# Editing a minibinder against a Thermoactinomyces head-tail adaptor protein

The starting design is a 78-residue minibinder aimed at a head-tail adaptor protein from Thermoactinomyces. All structures and binding effects here are computed, not measured.

Target sequence: MAWIPMKDKIKITKLEGIDGWGEPIWGESREVKGRISEQTRIVLNQNGEEVSSRYTLYVSPKEVIRYGDKIEFTDSSGLTISGEPLSIKAIKDYGGKVILRKVSLR

Starting binder: DPNEDLRGYPKIAVNLDSAREARRFVRLVRRRGIPAVMEPIPVDSKGNWEVEIAFYSEKDFLRVIEIALEEGFEFDVR

Predicted starting complex, target first:
């Protein structure tokens, strides 16, 4: 694979924990490059429930993204989107090497 | 073709919002000279389609992933 057109800027904020009131404790933020698809799909969440997803992100497999992390980006309309992963999948090549991380968002 | 190892390789499903987009994607892959077996499939009554693609080589599988990313289409590997 010669190159991947990863031009979209995505901010990822790590979930460090939950405080005593049930609020998220946010950790470090970082900006990464990725590719965003804006097609509405039904996906299965962590609980096996069907949920609607409007955004799909493809990022380098080096990027560690976990459920509960905050994902922020600007969509094609110029809207600032903030959400958390509904589904996180690996895209693998023929040899089983993970070549992309695929993340579905509301 | 039983003499080609298509069964041993992953397929790509590219998701499109219309039959027209699905046809356009098929034509794009053909115009790029990529040998592949492509099947456009309607996936619901709302006009959503997918193109399921099988490849003769890993090189061509990777080229189609690059095209899907370039065009901003959602895809899965099956």
């Amino acid at each position: 694979m010669a190159w991947i057109p990863m031009k979209d800027k995505i901010k990822i904020t790590k979930l460090e924990g939950i405080d005593g009131w049930g609020e998220p404790i946010w950790g470090e933020s970082r900006e990464v490059k990725g590719r965003i698809s804006e097609q509405t799909r039904i996906v299965l969440n962590q609980n096996g429930e069907e949920v609607s997803s409007r955004y799909t992100l493809y990022v380098s497999p080096k990027e560690v993204i976990r459920y509960g992390d905050k994902i922020e980006f600007t969509d094609s309309s110029g809207l600032t989107i903030s959400g958390e992963p509904l589904s996180i999948k690996a895209i693998k090549d023929y040899g089983g090497k993970v070549i992309l991380r695929k993340v579905s968002l509301r | 073709d039983p003499n080609e190892d298509l069964r041993g390789y992953p397929k790509i499903a590219v998701n499109l919002d219309s039959a027209r987009e699905a046809r356009r994607f098929v034509r794009l892959v053909r115009r790029r000279g990529i040998p592949a077996v492509m099947e456009p499939i309607p996936v619901d009554s709302k006009g959503n389609w997918e193109v399921e693609i099988a490849f003769y080589s890993e090189k061509d599988f990777l080229r189609v992933i690059e095209i899907a990313l370039e065009e901003g289409f959602e895809f899965d590997v099956r």

The binder's helix 2 lies across the target, with L69 against target P5, R35 and Y58, and E58 and F61 against target Y94. The following loop and strand 4 run past target S37, Q39, Y58, K102 and I91, while strand 1 reaches target Q39 and R41.

Each variant makes one edit to the parent, meaning the best design so far.

## L to E at position 69

This edit is likely a large setback. The parent's leucine rests on target P5, R35 and Y58, but the variant cannot be placed reliably. Even with an arginine nearby, this largely nonpolar patch probably suits a carboxylate poorly.

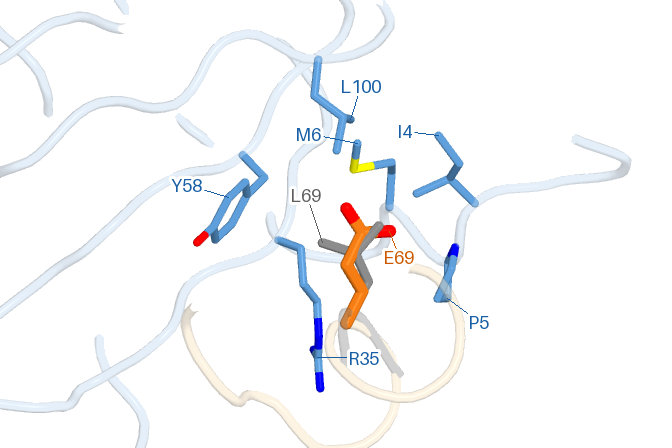
Position 69, L (gray) to E (orange), overlaid on the parent's pose, with target P5, R35 and Y58 in blue. These views use one predicted model apiece and draw its polar contacts as dashes; the description keeps to bonds found in a majority of the models.

## F to S at position 61

Serine is predicted to weaken affinity. Phenylalanine in helix 2 covers target D93 and Y94, a surface that serine is presumably too small to span. No dependable pose emerges.

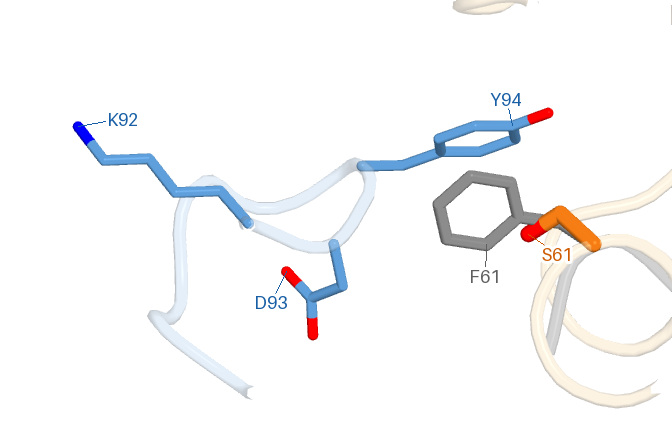
F to S at position 61, near target D93 and Y94.

## F to L at position 75

The variant is expected to associate far less readily, and its placement is uncertain. In strand 4, F75 leans on target Y58 and hydrogen-bonds through its backbone to Y58 and K102. Leucine is also hydrophobic, so the ring's shape may matter.

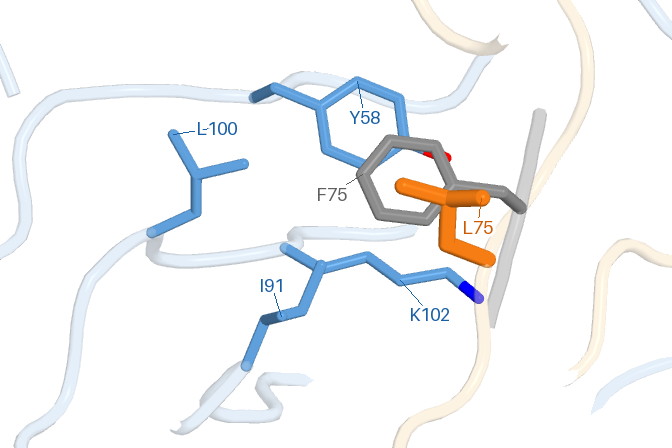
F to L at position 75, near target Y58 and K102.

## E to K at position 71

The modelled interface improves, and this variant becomes the parent. Both side chains, on helix 2, only graze target R35, so contacts do not explain the gain. The change in overall charge could contribute.

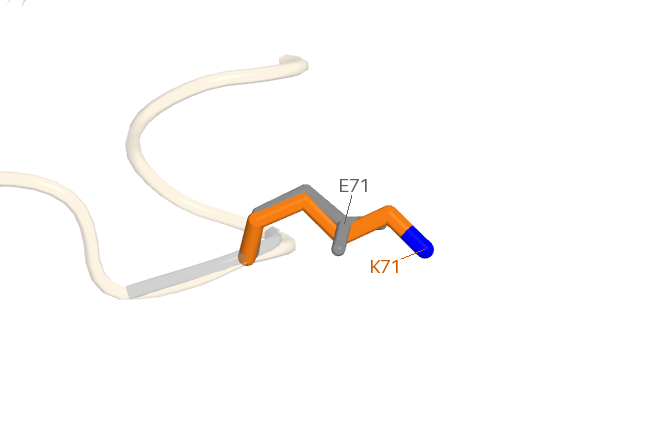
E to K at position 71, with no target residue close enough to draw.

## D to N at position 76

Asparagine is likely a major step back. In this parent, D76 of strand 4 forms salt bridges with target K89 and K102. The similarly sized but neutral amide offers only a hydrogen bond to K102, suggesting that charge matters here.

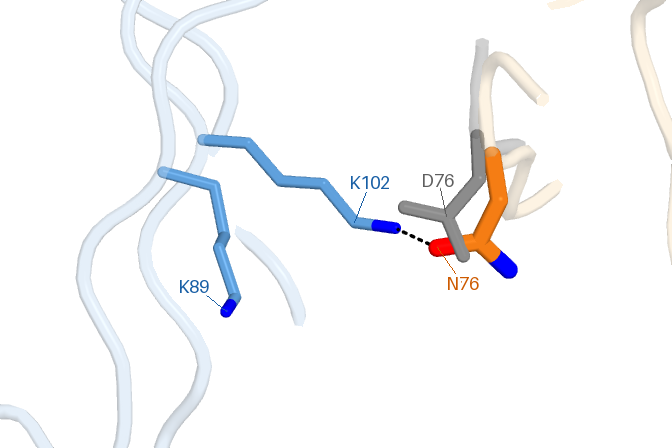
D to N at position 76, beside target K89 and K102.

## G to A at position 72

Alanine strengthens predicted affinity and is carried forward. This loop position hydrogen-bonds through its backbone to target S37 before and after. With that contact unchanged, one possible explanation is that alanine limits the loop's flexibility.

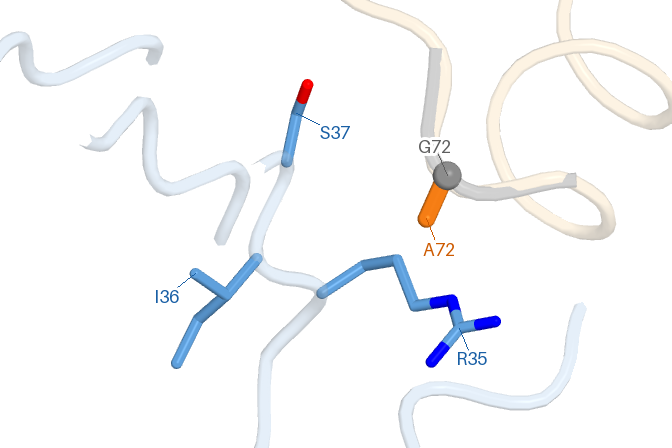
G to A at position 72, beside target R35, I36 and S37.

## E to R at position 66

The variant is expected to bind about as readily as the parent, which stays. Either side chain lies against target W3 from helix 2, so the contact probably uses the aliphatic stem rather than the charged tip.

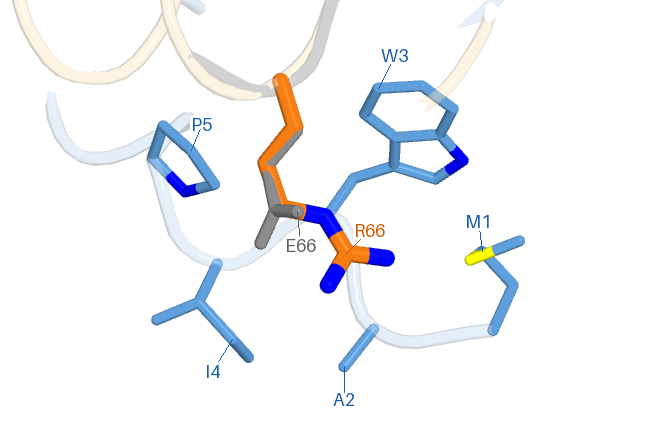
E to R at position 66, near target W3 and P5.

## V to F at position 77

The computed interface is much worse. Valine in strand 4 meets target I91, and so does phenylalanine. The contacts give no clear cause, though the ring may be too bulky.

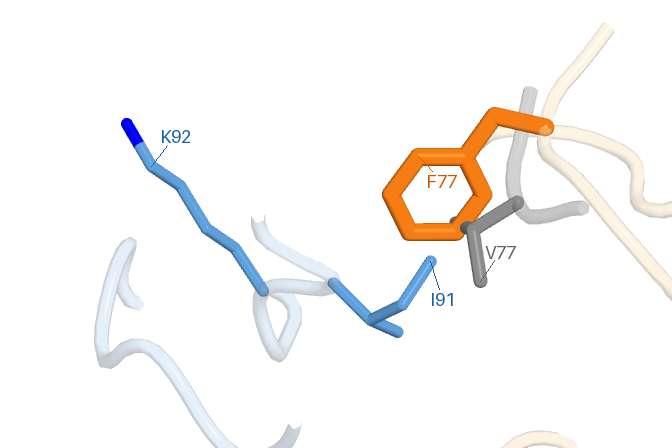
V to F at position 77, near target I91 and K92.

## F to Y at position 75

Tyrosine is likely a severe setback. The parent's ring sits against target Y58, whereas the variant has no trustworthy pose. The added hydroxyl may lack room or a hydrogen-bonding partner.

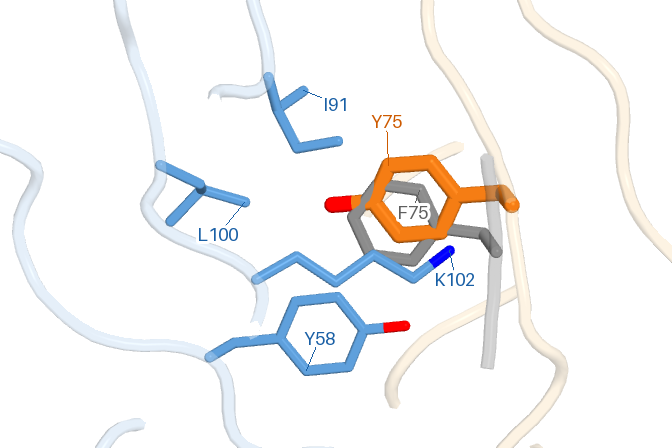
F to Y at position 75, near target Y58, I91 and L100.

## F to H at position 75

Predicted affinity falls sharply. Histidine puts a smaller, polar ring in place of the one against target Y58, and again the pose is unresolved. Together with leucine and tyrosine, this suggests the site needs both phenylalanine's shape and its nonpolar character.

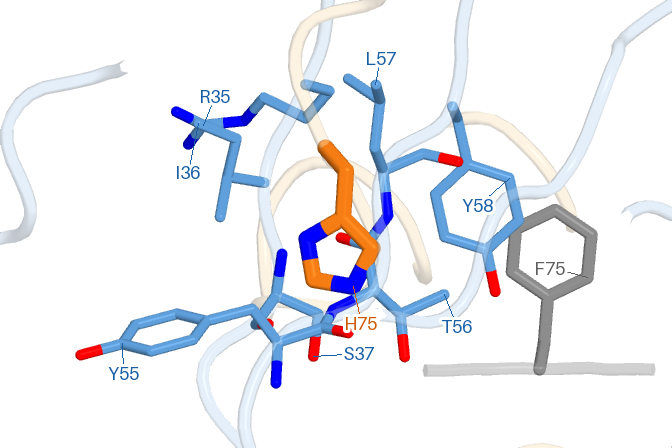
F to H at position 75, overlaid on the parent's pose, near target S37, T56 and Y58.

## D to E at position 76

The variant is expected to associate much less readily. Glutamate keeps the charge but loses the salt bridges to target K89 and K102, only brushing the latter. Binder E58 also loses its hydrogen bond to target Y94's backbone. Taken with asparagine, this implies that both charge and length count.

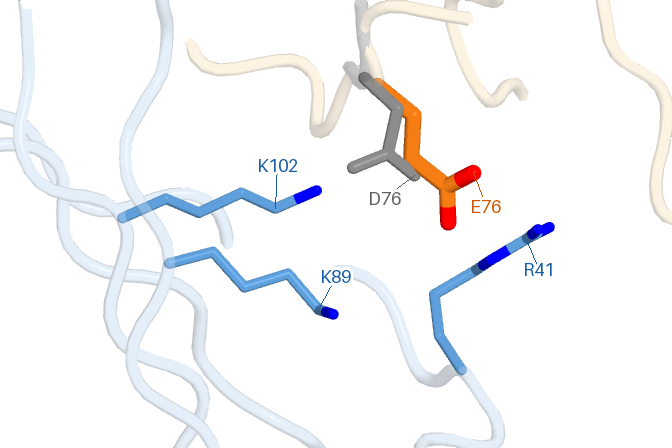
D to E at position 76, near target K89 and K102.

## K to N at position 46

The modelled interface is better, making this variant the parent. Neither residue at this loop position touches the target consistently, so any benefit is presumably indirect.

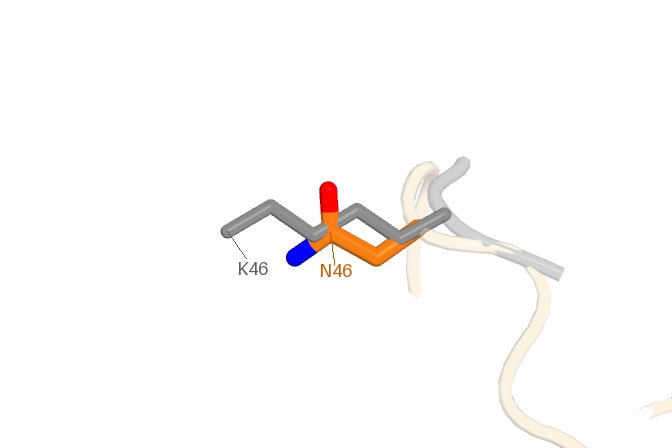
K to N at position 46, with no target residue within drawing range.

## E to D at position 74

This edit is likely a wash, and the parent keeps glutamate. Both acids form salt bridges from this loop to target R41 and K102, and backbone hydrogen bonds to S37 and Q39. Aspartate trades packing against T56 and K102 for a hydrogen bond to Y58, while contact with target D93 passes from binder F61 to E58. Either length seems able to reach the positive charges.

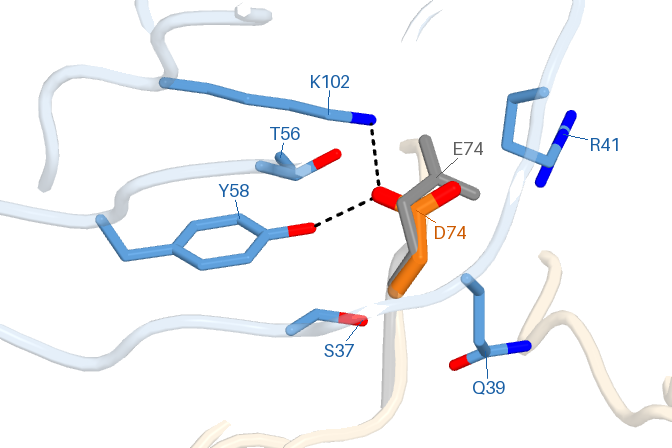
E to D at position 74, among target R41, Y58 and K102.

## F to H at position 55

Histidine is predicted to weaken affinity greatly. The parent's loop phenylalanine just skims target Y94, and histidine makes no lasting contact. Binder F75 gains contact with target L100, but E58 loses its hydrogen bond to Y94, F61 leaves Y94, and L62 leaves target M1. F55 may therefore help position helix 2.

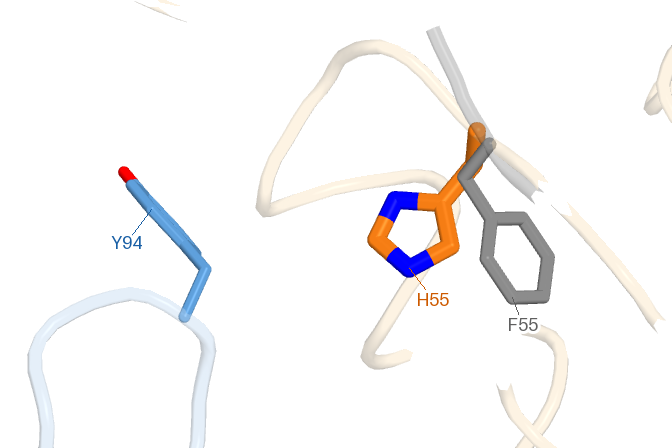
F to H at position 55, near target Y94.

## V to P at position 77

The variant is expected to bind far less readily. Proline still meets target I91, while binder F75 gains target L100 and F61 loses target D93. Proline lacks a backbone NH and may distort strand 4. As with phenylalanine, merely touching I91 appears insufficient.

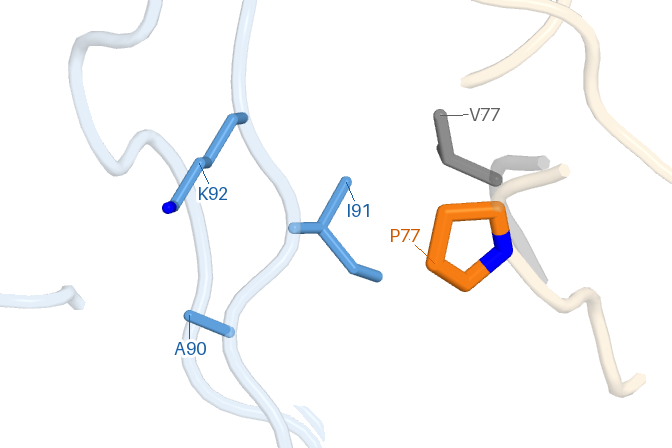
V to P at position 77, beside target I91.

## N to R at position 15

The computed interface is far poorer. Arginine in strand 1 keeps the backbone hydrogen bond to target Q39 and the packing against R41, and adds packing against Q39. However, its positive charge probably repels R41. Farther off, binder E58, E66 and L69 lose contacts with target Y94, P5 and M6, respectively.

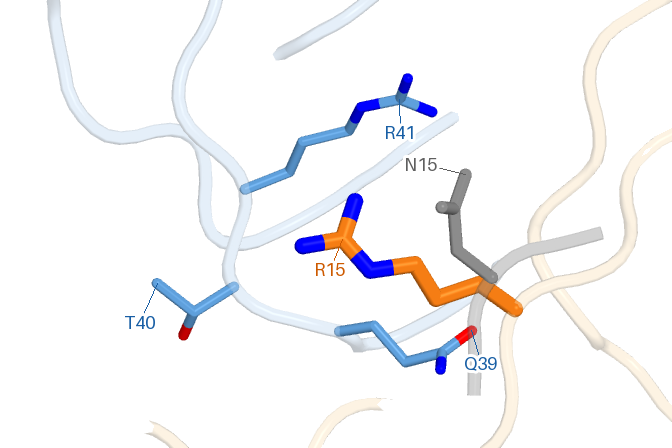
N to R at position 15, beside target Q39 and R41.

## A to S at position 72

Serine is likely a large setback. The backbone hydrogen bond to target S37 survives, but binder E66 leaves target P5, and L69 leaves W3 and P5. Since alanine outperforms both glycine and serine, a small nonpolar group may seat the neighbouring helix best.

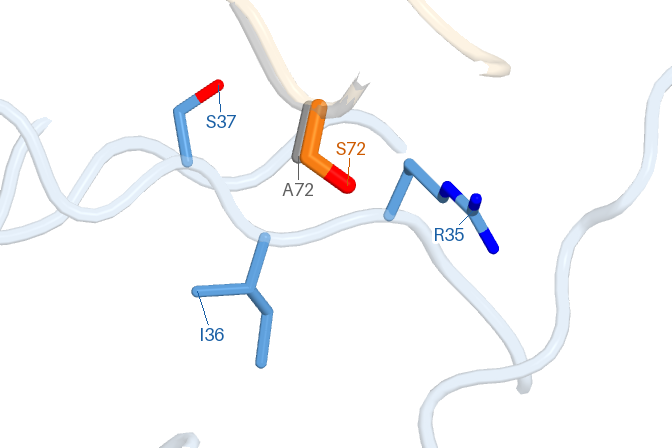
A to S at position 72, beside target R35, I36 and S37.

## F to Y at position 55

Predicted affinity drops steeply. Tyrosine engages target Y94 more fully, and binder N48, F61 and L69 gain contacts with target T40, I99 and I4, respectively. Yet binder Y9 and P10 leave Y94, and E58 loses its hydrogen bond there. As with histidine, a more polar ring seems to unsettle the arrangement around Y94.

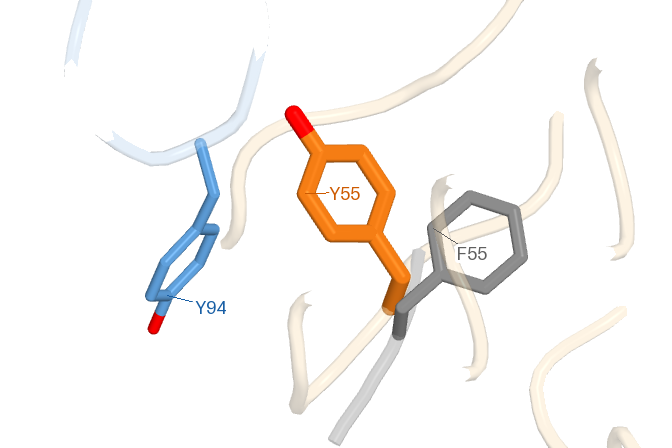
F to Y at position 55, near target Y94.

## The final design

The best design carries K to N at position 46, E to K at position 71 and G to A at position 72. Its interface is confidently modelled and predicted to be far better than the starting one.

Final binder: DPNEDLRGYPKIAVNLDSAREARRFVRLVRRRGIPAVMEPIPVDSNGNWEVEIAFYSEKDFLRVIEIALEKAFEFDVR

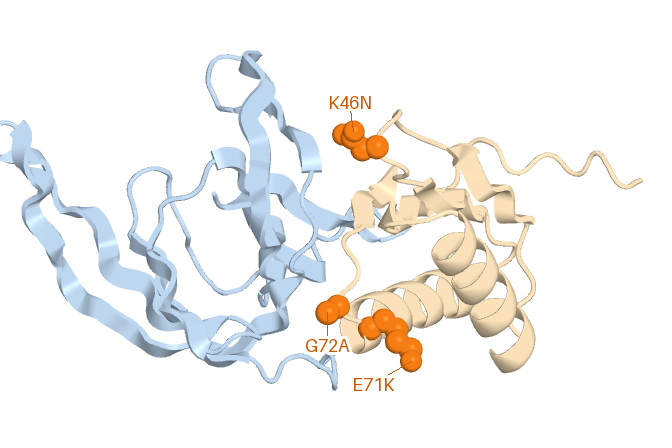
The final complex, with the target pale blue, the binder pale orange and the edited side chains as orange spheres.

## What the target wants from a binder

The predictions favor a nonpolar core: binder L69 against target W3, P5, M6, R35, Y58 and L100, F75 against Y58 and I91, and a compact V77 against I91. Around target Y94, they favor phenylalanine at binder positions 61 and 55.

They also favor acids facing the target's positive residues. Binder position 74 takes either E or D toward R41 and K102, while position 76 prefers D toward K102. Backbone hydrogen bonds from binder positions 15, 69, 70, 72, 74 and 75 complete the interface, with alanine preferred at 72. Position 66 accepts either E or R, and K71 and N46 are favored despite little or no target contact.

The predictions argue against an acid at binder position 69, serine at 61 or 72, a large ring or proline at 77, and arginine at 15 beside target R41. Even conservative swaps at 55, 75 and 76 are best avoided.